# A nanobody against a bacterial DUF971 domain-containing protein

Target sequence: MVTLPTGFELAPQARELILTWTDGEVTRHDYTELRRLCPCANCEIERDKVRQSMGLRIISGTRPHPAAPLLLKVEPVGRYALRFEWEDGHSAGIYPFAFLREHRLE

Starting nanobody, numbered sequentially along the chain: EVQLVESGGGLVQPGGSLRLSCAASDYVSSLYFIGWYRQAPGKGREFVAAIWLGGFLLYADSVKGRFTISRDNSKNTVYLQMNSLRAEDTAVYYCAANESFNRLGLYWGQGTQVTVSS

Modelled complex:
């Protein structure tokens, strides 16, 4: 059976999205990780550029990390995914439900 | 806040049918989620069927083809038509709802007993 979200809550002070599901599970998702893992085409391209330049990149771990943008809107897309709208104006990401259940805080 | 009242439970023979009703205090057509869970003795609550996003019908695999969820907006009521009932369908059936995706948790009715026994 497909497990679907029954509700959500935004916790902006903790920068977490909380989802409840038809099977009774509760999942928590960090805004930084959700934004980093955005599955839209432009975000995939940018991640690929970073991977391809890795031999000369010395930025991991020592560069400044800007605060993750706030998550402003969450809406279902069909029967399979959620779309997020972010404070930085980004809204192209469509996150399948299975992806969200896999990429949750422990 | 959504108040939910179930009715229609009872004793039925295997192979029989029952129709459960869930009367809601909010318009059922405006609820983000409304549906049915059941709890057999010594087990946790399990999902049975629901209307999600005001229109998508969802069923647990164990009840597909036998149970049908529907709503009657004029009576503000959701129904669970249960056909071909089996002993393993014996449980307390709970109506559950969430009025808005923007909140956690479900509102619950008090439950109605369904017993399938010869």
């Amino acid at each position: 059976m497909v497990t679907l979200p029954t509700g959500f809550e935004l916790a902006p002070q903790a920068r977490e999205l909380i989802l409840t599901w038809t099977d009774g599970e509760v999942t928590r998702h960090d805004y930084t990780e959700l934004r980093r893992l955005c599955p839209c085409a432009n975000c995939e391209i940018e991640r690929d550029k970073v991977r391809q330049s890795m031999g000369l990149r010395i930025i991991s771990g020592t560069r400044p990390h800007p605060a993750a943008p706030l998550l402003l809107k969450v809406e279902p897309v069909g029967r399979y995914a959620l779309r997020f709208e972010w404070e930085d104006g980004h809204s192209a990401g469509i996150y399948p439900f299975a992806f969200l259940r896999e990429h949750r805080l422990e | 806040e959504v108040q939910l009242v179930e009715s229609g439970g009872g004793l039925v023979q295997p192979g029989g049918s029952l129709r459960l009703s869930c009367a809601a205090s909010d318009y059922v057509s405006s609820l983000y989620f409304i549906g049915w869970y059941r709890q057999a003795p010594g087990k946790g609550r399990e999902f049975v069927a629901a209307i999600w996003l005001g229109g998508f019908l969802l069923y647990a695999d164990s009840v597909k083809g036998r149970f049908t969820i529907s709503r009657d907006n004029s009576k503000n009521t959701v129904y669970l038509q249960m056909n071909s009932l089996r002993a393993e369908d014996t449980a307390v059936y709970y109506c559950a709802a969430n009025e808005s995706f923007n909140r956690l948790g479900l509102y619950w009715g008090q439950g109605t007993q369904v017993t399938v026994s010869s």

Every structure and binding effect described here is inferred by computation, not observed in an experiment.

## CDR3 and the flank of CDR2

Is tryptophan in place of the binder's Leu104 a good idea or a bad one? Prediction: a very bad one; binding drops sharply. In CDR3, leucine rests against the target's strand residues Phe8, Glu9, Ile18 and Thr20. Tryptophan yields no reliable complex, perhaps because its double ring cannot fit.

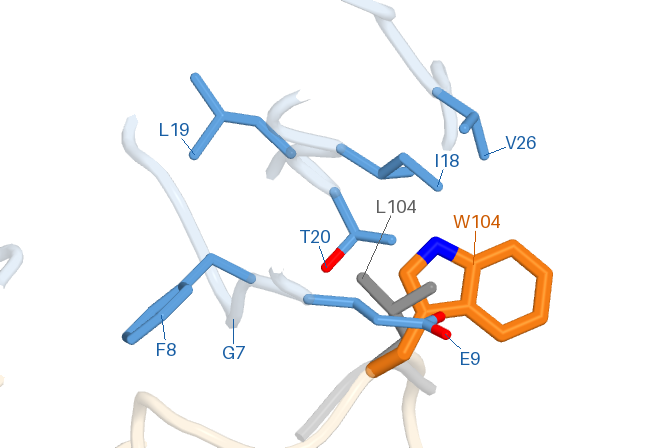
Tryptophan in place of Leu104 near target Phe8, Glu9, Ile18 and Thr20, with the old side chain gray, the new one orange and target residues blue. Here and below, any dashes link polar atoms that lie close in one sampled model; the discussion ignores those that don't recur across predictions.

How does phenylalanine in place of Tyr59 compare with the current lead, still the starting design? Prediction: it probably matches it. This CDR2 tyrosine has no lasting contact, and phenylalanine only grazes target Val2. Tyrosine stays.

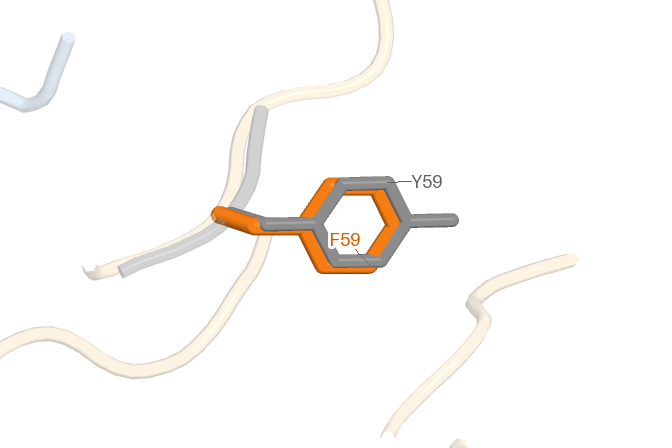
Phenylalanine in place of Tyr59, with no target residue close enough to draw.

Does glutamine in place of Phe101 make the binder stick better? Prediction: no, binding worsens. This CDR3 ring lies against target Pro5, Gly7, Phe8, Val74, Pro76 and Leu82. Glutamine keeps only the packing and backbone hydrogen bond with Phe8, and a polar amide likely suits this greasy patch poorly. Binder Leu104 gains a hydrogen bond to target Thr20, but binder Tyr32 and Trp52 each lose a contact.

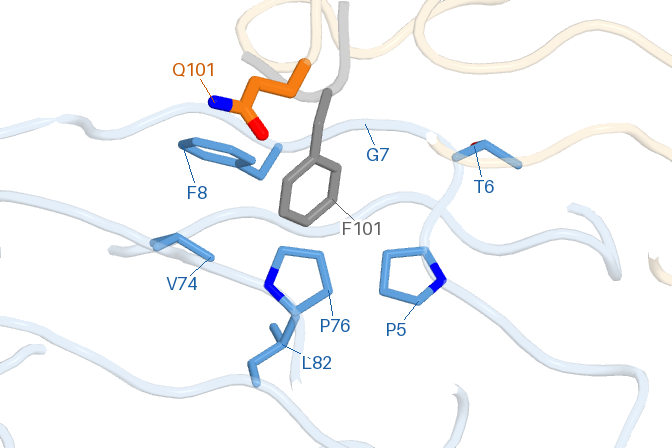
Glutamine in place of Phe101, among target Pro5, Phe8, Val74, Pro76 and Leu82.

Is glutamine in place of Leu104 an improvement? Prediction: no, a regression. Leucine's contacts give way to an uncertain pose. Glutamine is of similar size, which suggests the site prefers a nonpolar side chain.

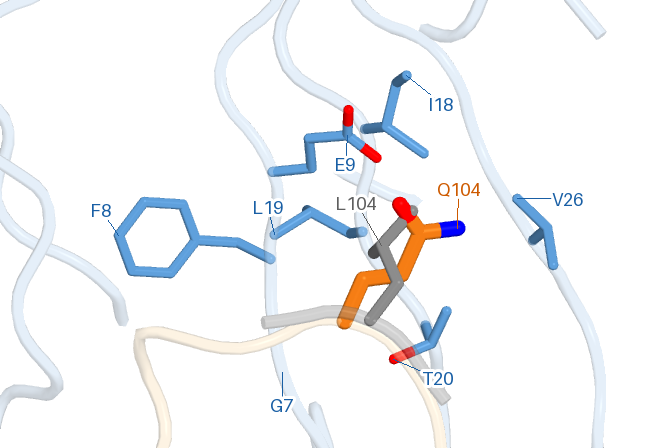
Glutamine in place of Leu104, beside target Phe8, Glu9, Ile18 and Thr20.

Consider valine in place of Leu104. Does it raise, lower or preserve binding? Prediction: it raises it. Valine gives up target Ile18 but keeps Phe8, Glu9 and Thr20. Compact, nonpolar and fond of extended backbones, it may sit more comfortably along the target's strand. This becomes the current lead.

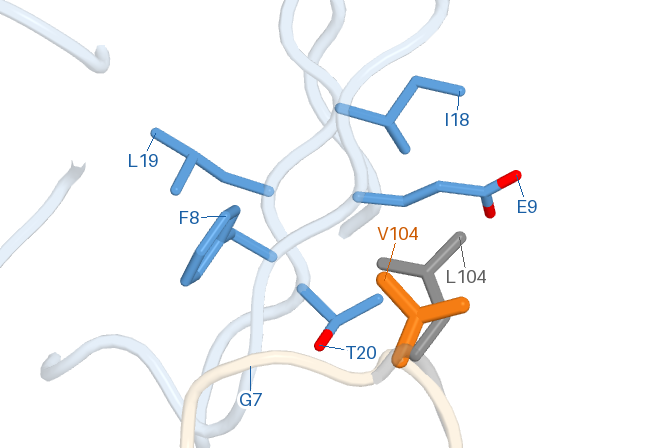
Valine in place of Leu104, beside target Phe8, Glu9, Ile18 and Thr20.

## CDR3 along the target's Thr6 to Phe8

Serine in place of Asn98: good idea or bad? Prediction: bad; binding falls steeply. This CDR3 asparagine hydrogen-bonds to the backbone of target Thr6. With serine, which may be too short to reach, no dependable pose emerges.

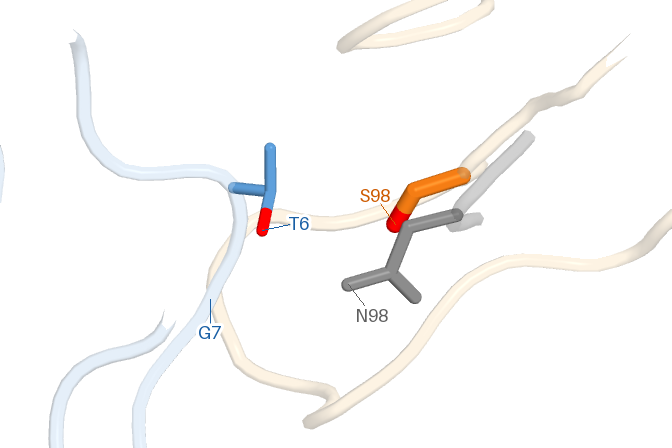
Serine in place of Asn98, near target Thr6 and Gly7.

How does glutamate in place of Asn102 measure up? Prediction: it probably outperforms the current lead. Both side chains lie against target Phe8 and no salt bridge appears, so the contacts leave the gain unexplained. Glu102 joins Val104 in the current lead.

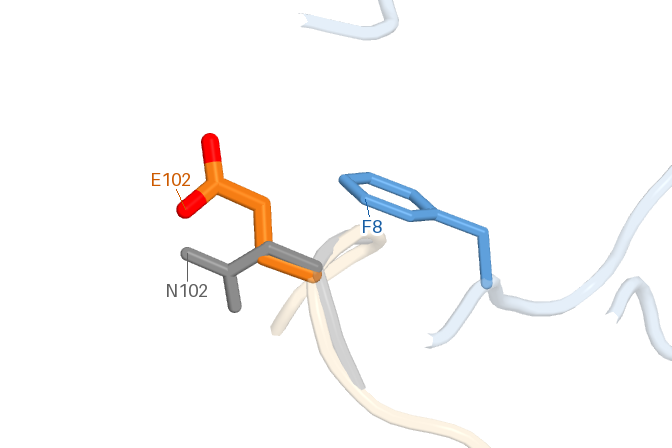
Glutamate in place of Asn102, next to target Phe8.

Would tyrosine in place of Phe101 tighten the grip? Prediction: no, it weakens it greatly. The packing and backbone bond with target Phe8 survive, but the rest of the patch is lost, and binder Trp52 no longer packs against target Pro5. The added hydroxyl is plausibly hard to bury here.

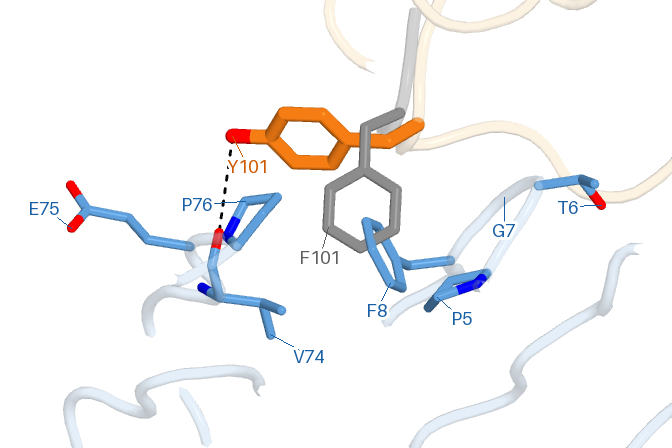
Tyrosine in place of Phe101, among target Pro5, Phe8, Val74 and Pro76.

## CDR2, CDR3 and the target's opening stretch

Does phenylalanine in place of Leu58 improve binding? Prediction: it is neither better nor worse. This CDR2 leucine touches target Leu4, and the ring adds Val2 and Arg79. Binder Tyr32 and Phe47 also gain packing, on target Pro5 and Val2 respectively. More contact need not mean higher predicted affinity, and leucine stays.

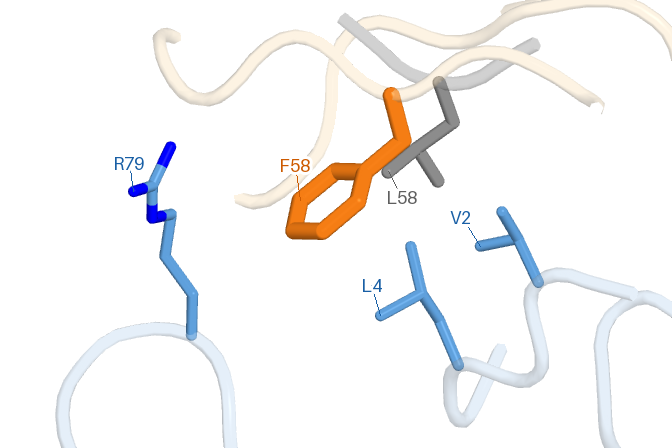
Phenylalanine in place of Leu58, near target Val2, Leu4 and Arg79.

Take tyrosine in place of Leu106. Does binding rise, fall or hold? Prediction: it falls a long way. In the current lead, this CDR3 leucine leans on target Thr6. Tyrosine leaves the docking unresolved, possibly through crowding.

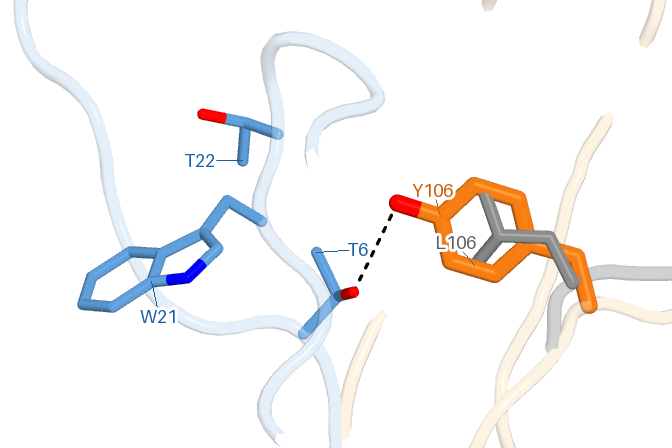
Tyrosine in place of Leu106, near target Thr6, Trp21 and Thr22.

Is it a good idea to pair tryptophan in place of Tyr59 with valine in place of Asn98? Prediction: no; binding drops sharply. No reliable complex forms. Tyr59 had no stable contact to lose, whereas valine cannot reproduce asparagine's bond to target Thr6. That makes position 98 the likelier cause, though this round cannot separate the mutations.

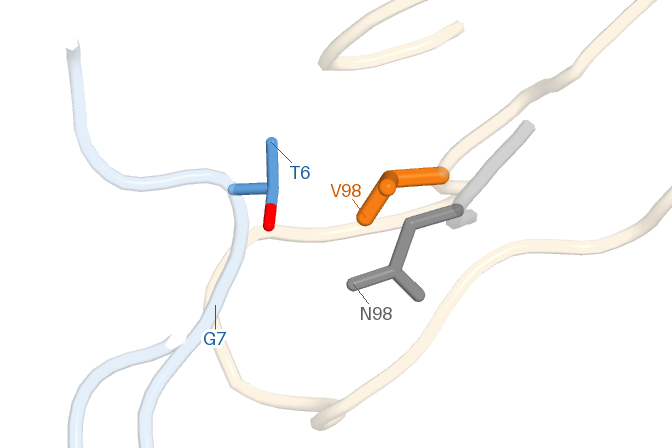
Valine in place of Asn98, near target Thr6 and Gly7.

How does isoleucine in place of Glu102 compare with the current lead? Prediction: it probably falls far short. Glutamate lay against target Phe8, while isoleucine gives no trustworthy pose. The loop may prefer a polar residue here, even beside an aromatic ring.

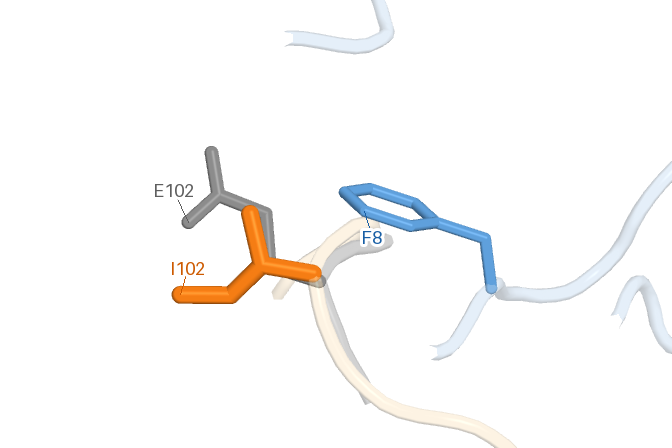
Isoleucine in place of Glu102, next to target Phe8.

## Around the target's Thr6

Does valine in place of Leu106 help the binder hold on? Prediction: no, binding is much worse. The pose becomes uncertain, and with it the contact with target Thr6. Valine is smaller than leucine, so crowding cannot be the whole story at this position.

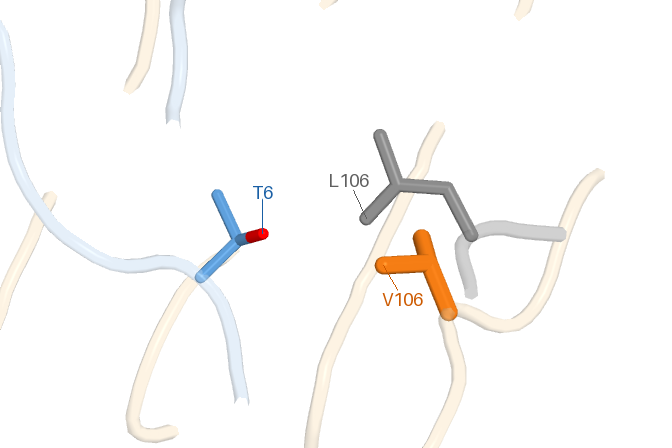
Valine in place of Leu106, near target Thr6.

Is arginine in place of Leu106 a step forward? Prediction: no, a large step back. With a long, charged side chain replacing leucine against target Thr6, the complex again fails to settle. Leucine's particular shape seems to matter, perhaps also for supporting CDR3.

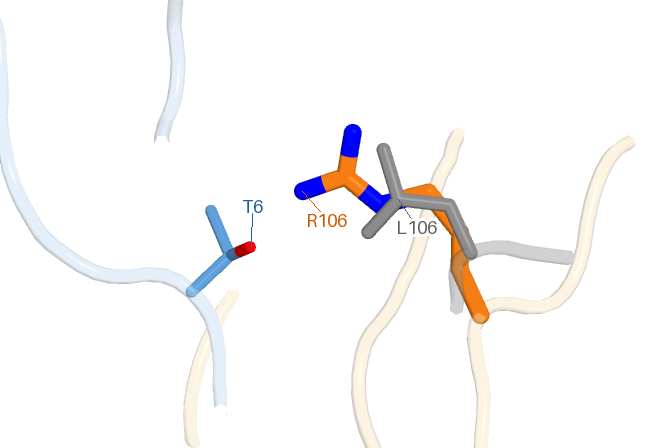
Arginine in place of Leu106, near target Thr6.

Consider phenylalanine in place of Tyr32 together with isoleucine in place of Glu102. What happens to binding? Prediction: the pair lowers it. In CDR1, phenylalanine still meets target Thr6 but lacks the hydroxyl that bonded to the backbone of Pro5. Isoleucine packs against target Phe8 this time, and binder Phe47 picks up target Met1. Isoleucine alone fared very poorly, so the lost bond cannot simply take the blame.

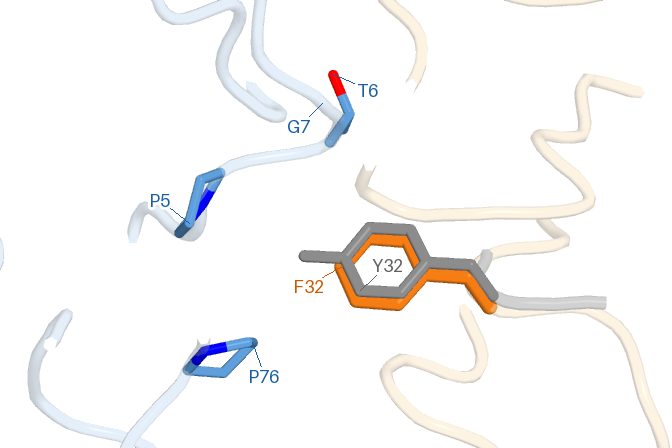
Phenylalanine in place of Tyr32, near target Pro5, Thr6, Gly7 and Pro76.

Tyrosine in place of Asn98: good idea or bad? Prediction: bad; binding plunges. No credible pose remains. Tyrosine can form hydrogen bonds, but bonding to the backbone of target Thr6 apparently takes asparagine's reach and geometry.

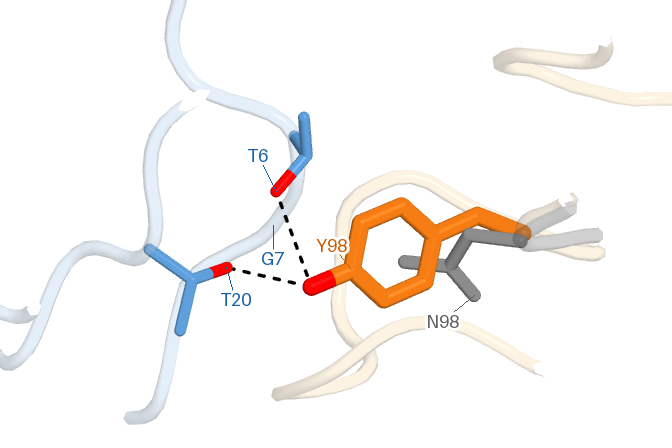
Tyrosine in place of Asn98, near target Thr6, Gly7 and Thr20.

## The middle of CDR3, and CDR2

How do glutamate in place of Ser100 and methionine in place of Phe101 fare together? Prediction: they probably outperform the current lead. Neither serine nor glutamate holds a contact at position 100. Methionine keeps the backbone bond to target Phe8 and packs against only Phe8 and Pro76, while binder Tyr32 gains packing on target Pro5. Unlike glutamine and tyrosine, methionine keeps this site nonpolar, which may help, but neither mutation can be credited alone. Both enter the current lead.

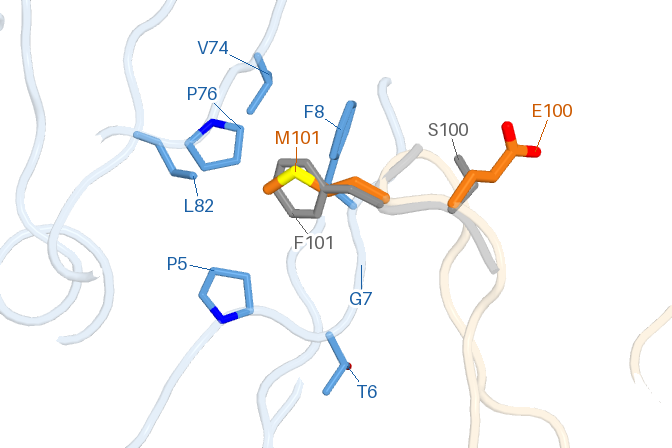
Methionine in place of Phe101 and glutamate in place of Ser100, near target Pro5, Phe8, Val74, Pro76 and Leu82.

Do tryptophan in place of Phe56 and valine in place of Arg103 make the binder stick better? Prediction: no, binding worsens. The CDR2 ring still rests on target Arg79, and position 103 in CDR3 keeps its backbone bond to target Phe8. These unchanged contacts reveal neither the cause nor the mutation responsible.

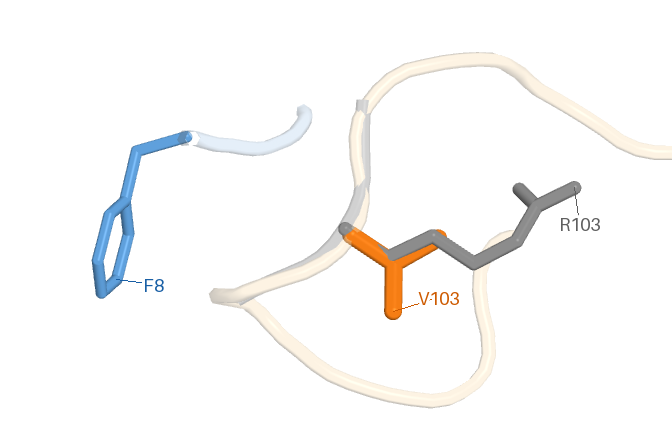
Valine in place of Arg103, next to target Phe8.

Is phenylalanine in place of Tyr59 an improvement on the lead as it now stands? Prediction: it is neither better nor worse. Here tyrosine brushes target Val2 and phenylalanine makes no lasting contact. The hydroxyl again seems to matter little, and tyrosine stays.

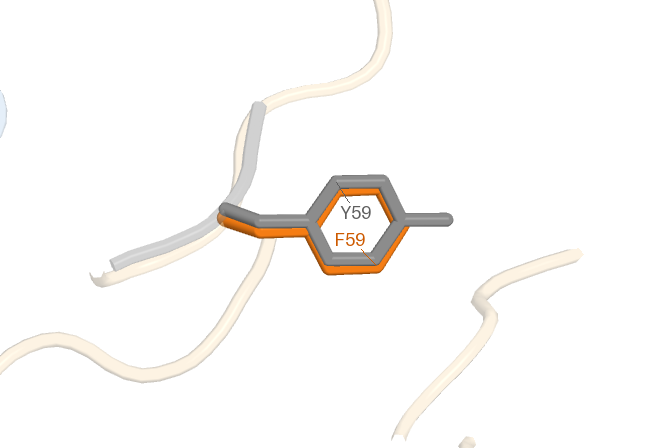
Phenylalanine in place of Tyr59, with no target residue within drawing range.

## What this target wants from a binder

The best design carries Glu100, Met101, Glu102 and Val104, all in CDR3. It is predicted to bind far better than the starting nanobody, with a confidently modelled interface.

Final sequence: EVQLVESGGGLVQPGGSLRLSCAASDYVSSLYFIGWYRQAPGKGREFVAAIWLGGFLLYADSVKGRFTISRDNSKNTVYLQMNSLRAEDTAVYYCAANEEMERVGLYWGQGTQVTVSS

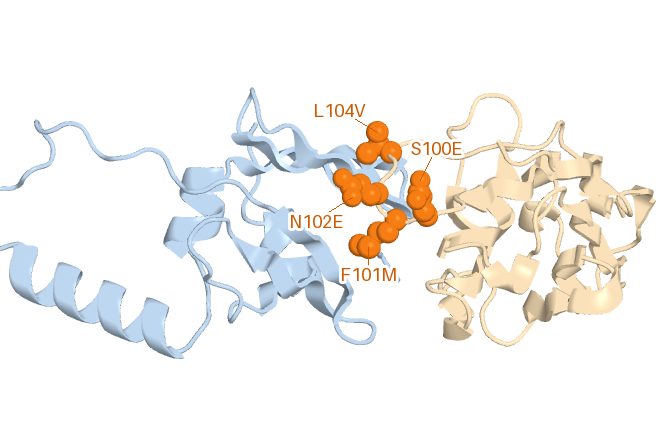
The whole final complex, with the target pale blue, the binder pale orange and the side chains that differ from the start as orange spheres.

The predictions favor a CDR3 laid along the target's strand, with binder positions 101 and 103 making backbone hydrogen bonds to target Phe8. They favor a nonpolar side chain at 101 (phenylalanine, or methionine accompanied by Glu100), glutamate at 102 and a small hydrophobic residue, valine, at 104. Asn98 and Leu106 are best kept, as every variant replacing either is predicted to bind far worse.

Around this core, the binder's Tyr32 and Trp52 hydrogen-bond to the backbone of target Pro5, Tyr37 to that of Thr22, and Asp61 to that of Met1. Binder Phe33, Phe47, Leu53, Phe56 and Leu58 add nonpolar packing. Most of these were never varied alone, so their individual worth is uncertain.

The predictions argue against glutamine or tyrosine at 101, isoleucine at 102, and tryptophan or glutamine at 104. Phenylalanine at 58 or 59 is tolerated but brings no expected gain: on this target, fit appears to count for more than added contact.